Side-chain replacements in a minibinder against an XRE family transcriptional regulator

The target was an XRE family transcriptional regulator.

Target sequence: MEDSVMKQKEFTTRMYGEAIRERMQELNMSKADLIRTAEISRDTLNRALAGKSVRLSTIGDICDALGVSRDESNDFWETDYYNPKFDRP

Starting binder sequence: SSPAEEKKIEKEIEKDLQEIKKLKEKFEKKVNKDVEKAKKILEEFQKRLEKFIKKFRGYPSGHDAIKPGLMYEDYLEKLLKRKKKELAALQ

All structures and binding outcomes described here were predicted by computation, not measured.

Trial 1 changed binder Asn32 to Glu, Tyr59 to His and Tyr72 to Trp. Asn32 in helix 1 and Tyr59 in a loop had no consistent target contact, while Tyr72 in helix 3 grazed target Asp71. The variant ranked better and became the running best. Trp72 lay against target Arg70 and Asp71 and hydrogen-bonded to the latter, while Glu32 and His59 found no steady partner. The broad indole ring and its NH donor may explain the gain, although that replacement was not tested alone.

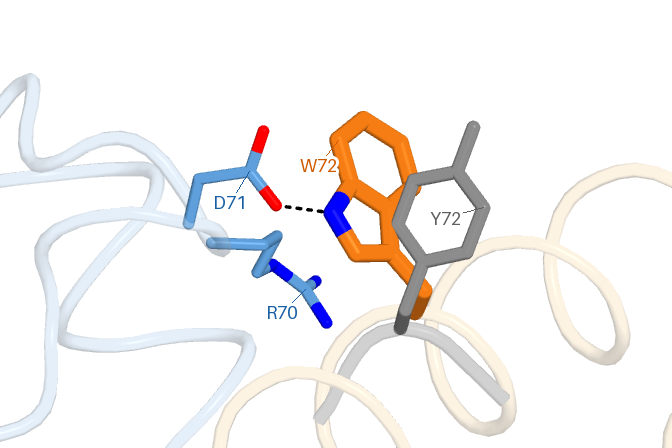
Binder Tyr72 to Trp, with the old side chain gray, the new one orange, and target Arg70 and Asp71 blue. Here and below, any dashes link polar atoms that lie close in one sampled model; a bond that most other predictions lack is treated as absent in the text.

Trial 2 changed Leu70 to Asn, Met71 to Arg and Tyr75 to Gln in binder helix 3. Leu70 had touched target Met6 and Trp77, Met71 target Ile59, Cys63, Arg70 and Trp77, and Tyr75 target Arg70. Predicted binding was far weaker, and the replacements were discarded. No reliable binding arrangement emerged. Polar side chains probably suited this largely hydrophobic patch poorly, and Arg71 would also have brought positive charge near target Arg70.

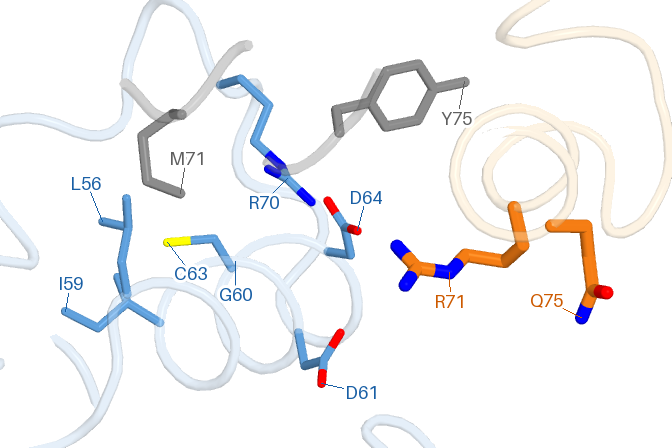
Binder Met71 to Arg and Tyr75 to Gln, overlaid on the earlier pose near target Ile59, Cys63 and Arg70.

Trial 3 changed binder Leu49 to Val in helix 2, where the leucine had rested against target Val5. This was predicted to strengthen binding greatly and was carried forward. Val49 had no persistent target contact, but binder His63 now reached target Thr79 and binder Met71 reached target Leu56, while contacts with target Val5, Met6 and Cys63 were lost. The smaller side chain may have let the helices settle differently, though the contacts did not explain so large a gain.

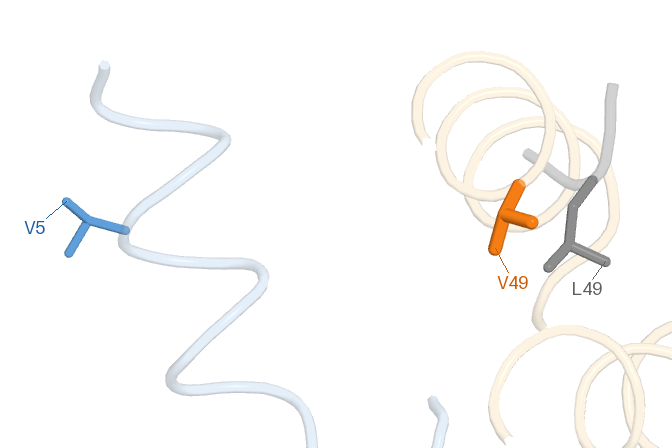
Binder Leu49 to Val, with target Val5.

In trial 4, binder Asp64, a helix 3 residue that brushed target Asn74, became Asn. Predicted binding was essentially unchanged, and Asp64 was retained. The amide made the same marginal contact, suggesting that charge mattered little here.

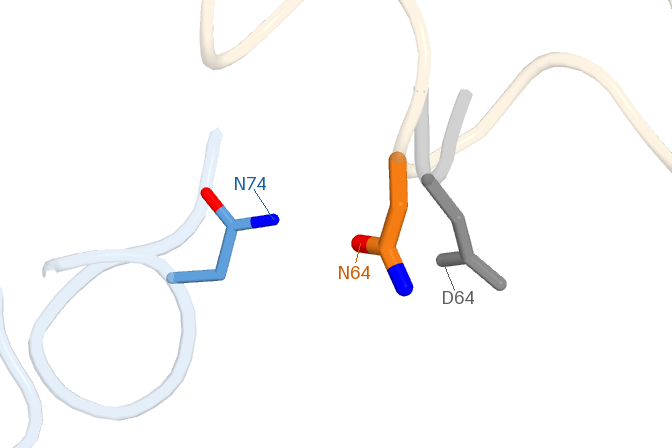
Binder Asp64 to Asn, with target Asn74.

Trial 5 changed Arg57 to Glu, Gly58 to Asp and His59 to Phe in the binder loop. Arg57 had leaned on target Tyr82 and hydrogen-bonded to its backbone, Gly58 had grazed target Asn83 and Phe86, and His59 had grazed the same Phe86. The variant ranked far worse than the running best. The binder shifted, with Glu57 contacting target Tyr81 and Asn83, and binder His63 and Lys67 lost their polar links to target Glu78. Added negative charge near target Asp87 was a possible cause.

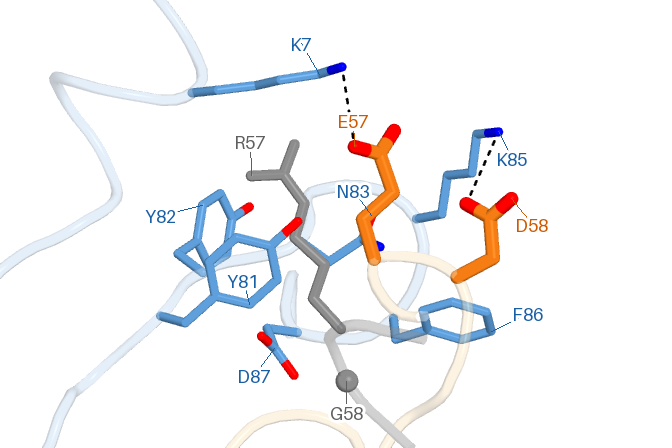
Binder Arg57 to Glu and Gly58 to Asp, with target Tyr81, Tyr82, Asn83, Phe86 and Asp87.

Trial 6 changed only binder Gly58 to Glu, at the loop position that skimmed target Asn83 and Phe86. The replacement was computed to be highly unfavorable. The binder could not be placed with confidence, perhaps because the new carboxylate was repelled by target Asp87.

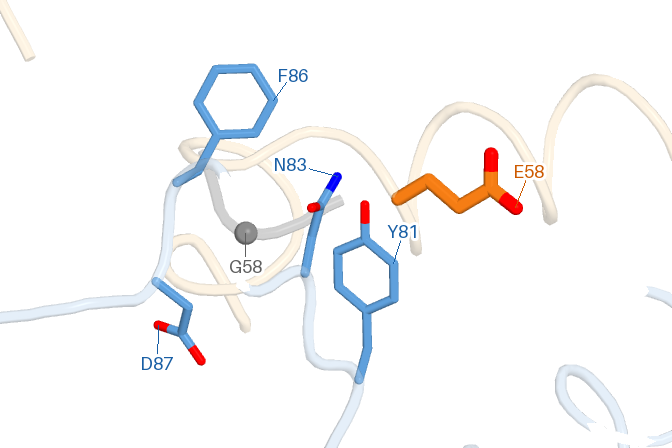
Binder Gly58 to Glu, overlaid on the earlier pose near target Asn83, Phe86 and Asp87.

Trial 7 changed binder Ile53 to Leu and Phe56 to Gln in helix 2, and His59 to Asn in the loop. Ile53 had rested on target Tyr81, Phe56 had no regular target partner, and His59 had brushed target Phe86. This design was predicted to bind far more weakly, and its placement was uncertain. Altered packing against Tyr81 or the loss of an aromatic support within the binder could have contributed.

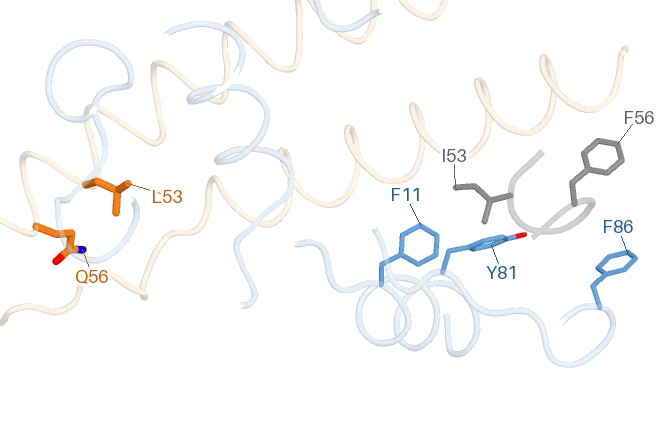
Binder Ile53 to Leu and Phe56 to Gln, overlaid on the earlier pose near target Phe11, Tyr81 and Phe86.

Trial 8 changed binder Asp74 to Gln in helix 3, where the aspartate had formed a salt bridge with target Arg70. Predicted binding was much weaker, with no dependable model of the complex. A neutral amide cannot reproduce that charge pairing, so the salt bridge was probably an important anchor.

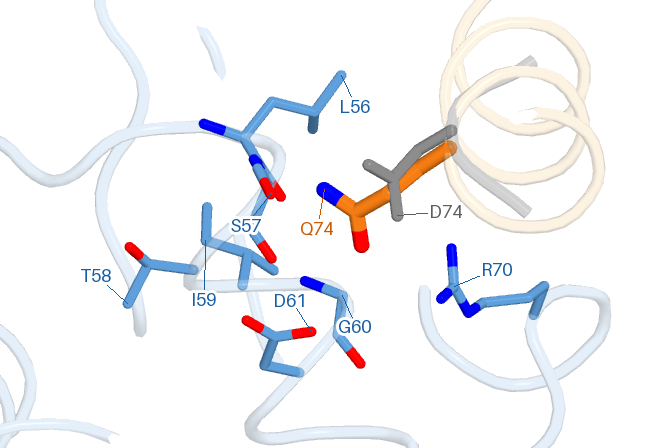
Binder Asp74 to Gln, overlaid on the earlier pose near target Leu56, Ser57 and Arg70.

In trial 9, binder Glu50, a helix 2 residue then without lasting target contact, became Asp. The design ranked far worse. Asp50 likewise had no steady partner, so the contacts offered no explanation. The lower helix propensity of aspartate was one possibility.

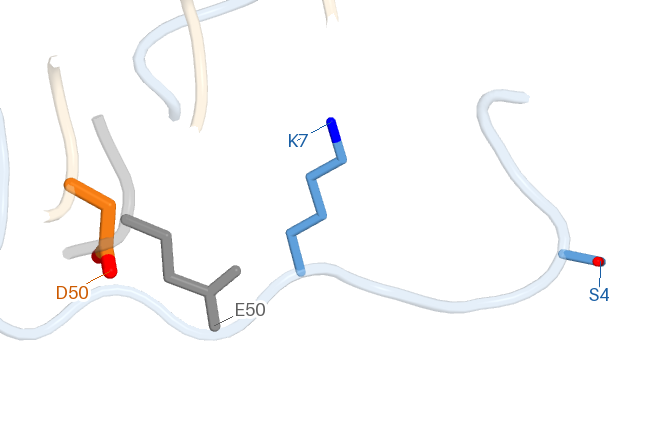
Binder Glu50 to Asp, with target Ser4 and Lys7.

Trial 10 changed binder Pro68 to Met in helix 3, where the proline had sat against target Asn74. The variant was predicted to bind more tightly and became the running best. Met68 lay against target Asp71, while binder His63 lost its contact with target Thr79. Methionine may have helped by reaching farther and by restoring a backbone NH within the helix.

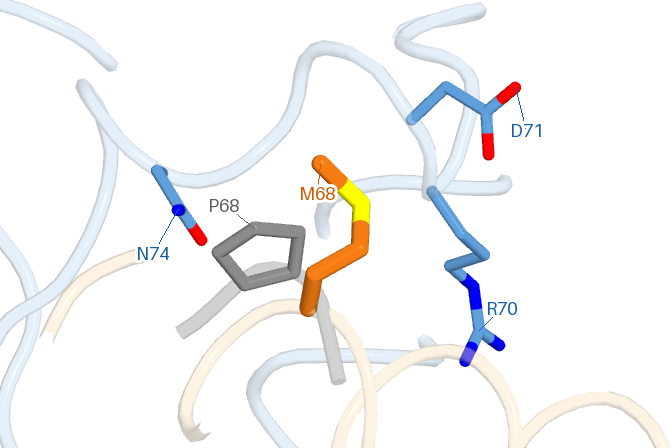
Binder Pro68 to Met, with target Arg70, Asp71 and Asn74.

Trial 11 changed binder Met71 to Tyr. The methionine had nestled among target Leu56, Ile59, Gly60, Arg70, Ser73 and Trp77, with a backbone hydrogen bond to Arg70. The replacement was predicted to weaken binding greatly. Tyr71 lacked that bond and the contacts with Leu56 and Ile59, the binder moved, and its Asp74 lost the salt bridge to target Arg70. The pocket apparently accommodated a flexible hydrophobic chain better than a rigid ring.

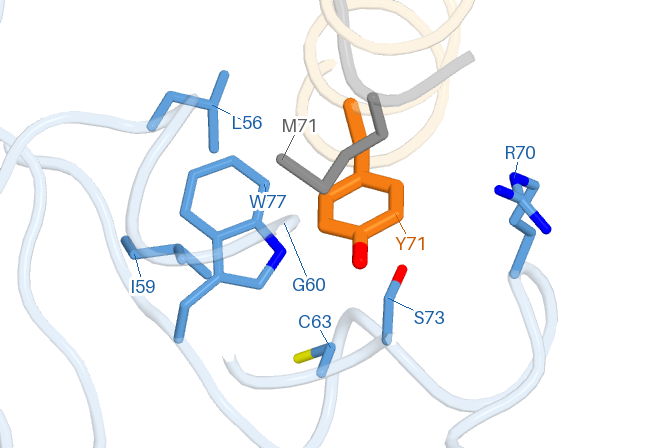
Binder Met71 to Tyr, with target Leu56, Ile59, Arg70 and Trp77.

Trial 12 changed Pro60 to Trp, Leu70 to Val and Lys78 to His in binder helix 3. Pro60 had grazed target Lys85, and Leu70 had touched target Leu56. Lys78 had hydrogen-bonded to target Ser57 and paired with target Asp61, despite lying near the positive target Arg70. The combination ranked far worse and gave no trustworthy pose. Shorter, mostly neutral histidine probably could not maintain the lysine's bonds, but either accompanying replacement could also have been responsible.

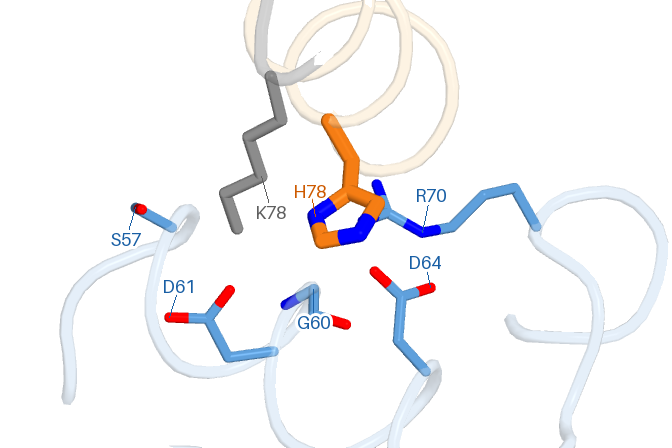
Binder Lys78 to His, overlaid on the earlier pose near target Ser57, Asp61 and Arg70.

Trial 13 changed Met68 to Pro, Trp72 to Tyr and Leu76 to Ile in binder helix 3. Met68 had touched target Asp71 and Trp72 had hydrogen-bonded to it, whereas Leu76 had no consistent target contact. Together these were computed to be strongly unfavorable. Pro68 only brushed target Asn74, and neither Tyr72 nor Ile76 held a target contact. Losing both links to Asp71 was a plausible cause, though an effect of Ile76 could not be excluded.

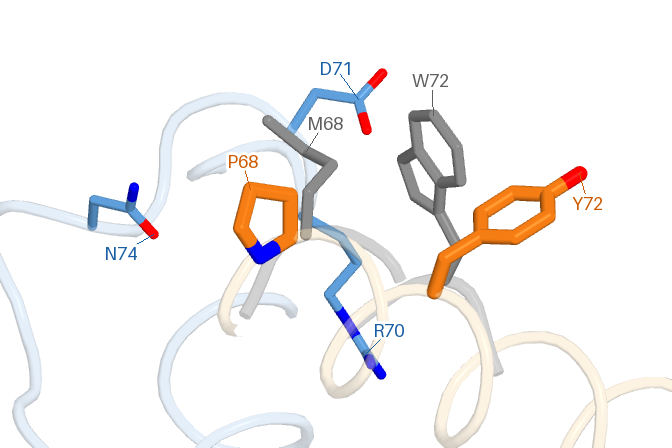
Binder Met68 to Pro and Trp72 to Tyr, with target Arg70, Asp71 and Asn74.

In trial 14, binder Pro60, which lightly touched target Lys85 from the start of helix 3, became Lys. Predicted binding was far weaker. Lys60 found no stable partner and the binder shifted, although its Glu73 gained a salt bridge to target Lys7. Proline may have fixed the turn into the helix, or lysine may have been repelled by target Lys85.

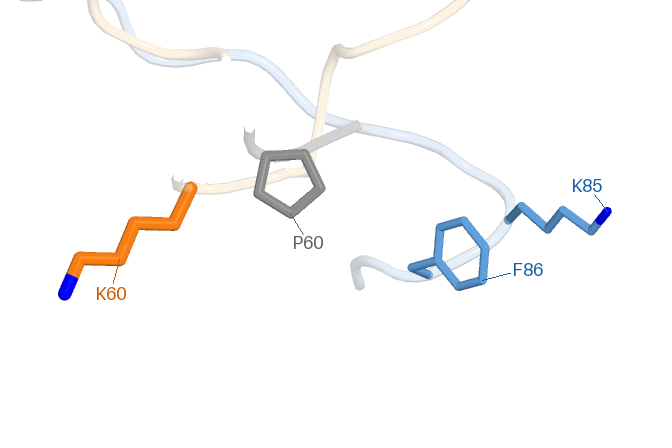
Binder Pro60 to Lys, with target Lys85 and Phe86.

Trial 15 changed Lys67 to Thr, Asp74 to Ser and Lys78 to Arg in binder helix 3. Lys67 had hydrogen-bonded to the backbone of target Asn74 and Trp77 and paired with target Glu78. Asp74 had paired with target Arg70, and Lys78 had engaged target Ser57 and Asp61. The variant ranked far worse and could not be positioned reliably. Short, neutral threonine and serine probably forfeited the salt bridges, though the individual effects were not separated.

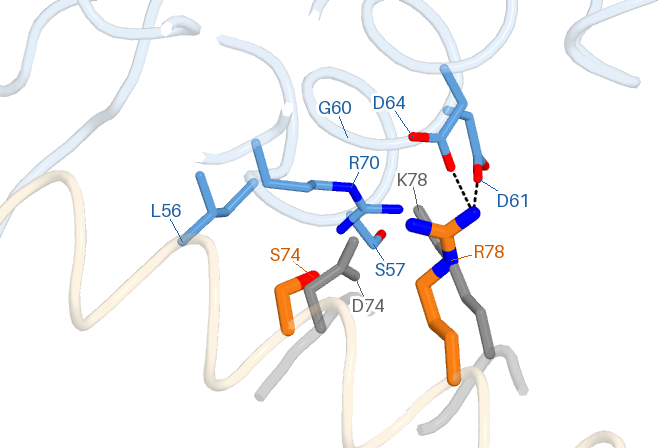
Binder Lys78 to Arg and Asp74 to Ser, with target Ser57, Asp61 and Arg70.

Trial 16 changed binder Gly58 to Asn, where the glycine had skimmed target Asn83. The design ranked about the same, and the running best kept Gly58. The pose shifted, and Asn58 made no sustained contact. Since a neutral side chain was tolerated, the earlier result with glutamate probably reflected charge or length more than a need for glycine.

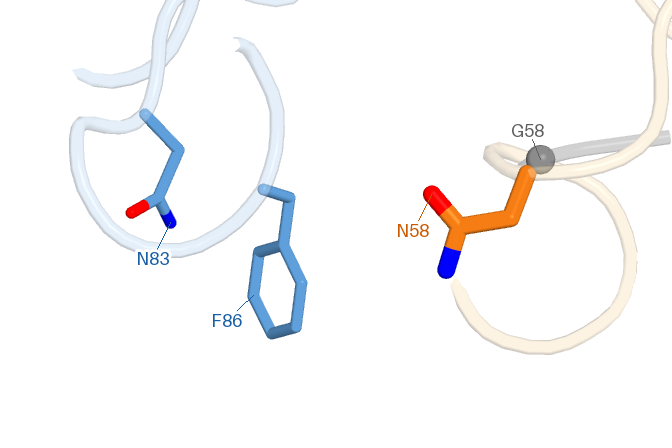
Binder Gly58 to Asn, with target Asn83 and Phe86.

Trial 17 changed binder Glu6 to Pro, Asp74 to Ser and Tyr75 to Phe. Glu6 in helix 1 had no regular target contact, while Asp74 had paired with target Arg70 and Tyr75 had lain against it. The variant was predicted to bind much more weakly and was discarded. Phe75 still touched Arg70, but Ser74 met target Leu56 instead. In the shifted pose, binder Met71 lost its contact with target Ile59 and its hydrogen bond to Arg70. Loss of the salt bridge again seemed a likely cause, although proline could also have disturbed helix 1.

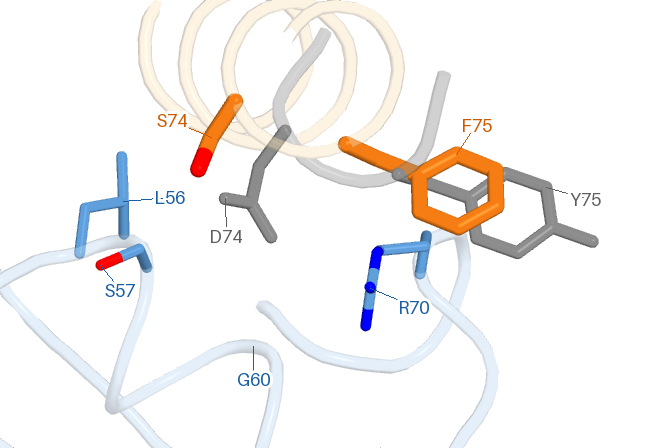
Binder Asp74 to Ser and Tyr75 to Phe, with target Leu56 and Arg70.

The best design overall carried Asn32 to Glu, Leu49 to Val, Tyr59 to His, Pro68 to Met and Tyr72 to Trp. It ranked far better than the starting design, and its interface was predicted with confidence.

Final binder sequence: SSPAEEKKIEKEIEKDLQEIKKLKEKFEKKVEKDVEKAKKILEEFQKRVEKFIKKFRGHPSGHDAIKMGLMWEDYLEKLLKRKKKELAALQ

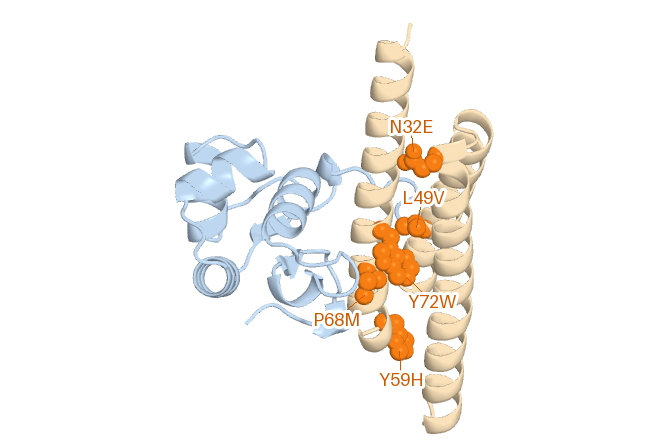
The final complex, with the target pale blue, the binder pale orange, and side chains that differ from the start as orange spheres.

The predictions favored an interface carried mainly by binder helix 3. At its center, flexible, hydrophobic Met71 filled the pocket lined by target Leu56, Ile59 and Trp77, with binder Leu70 alongside. Target Arg70 was met by an acid at binder position 74 and an aromatic ring at 75. Binder Lys67 and Lys78 supplied long, positive side chains for target Glu78 and Asp61, respectively, although neither was varied alone. Binder Met68 and Trp72 engaged target Asp71, with only the methionine's benefit isolated.

Outside that helix, binder Ile53 and Arg57 covered target Tyr81, and binder Glu50 and Ile53 touched target Met6. The predictions preferred Val to Leu at binder position 49, Glu to Asp at 50 and Pro to Lys at 60, showing that residues with little direct contact could still matter. They argued against an acidic side chain at binder position 58, a neutral one at 74, tyrosine at 71, and making positions 70, 71 and 75 polar together.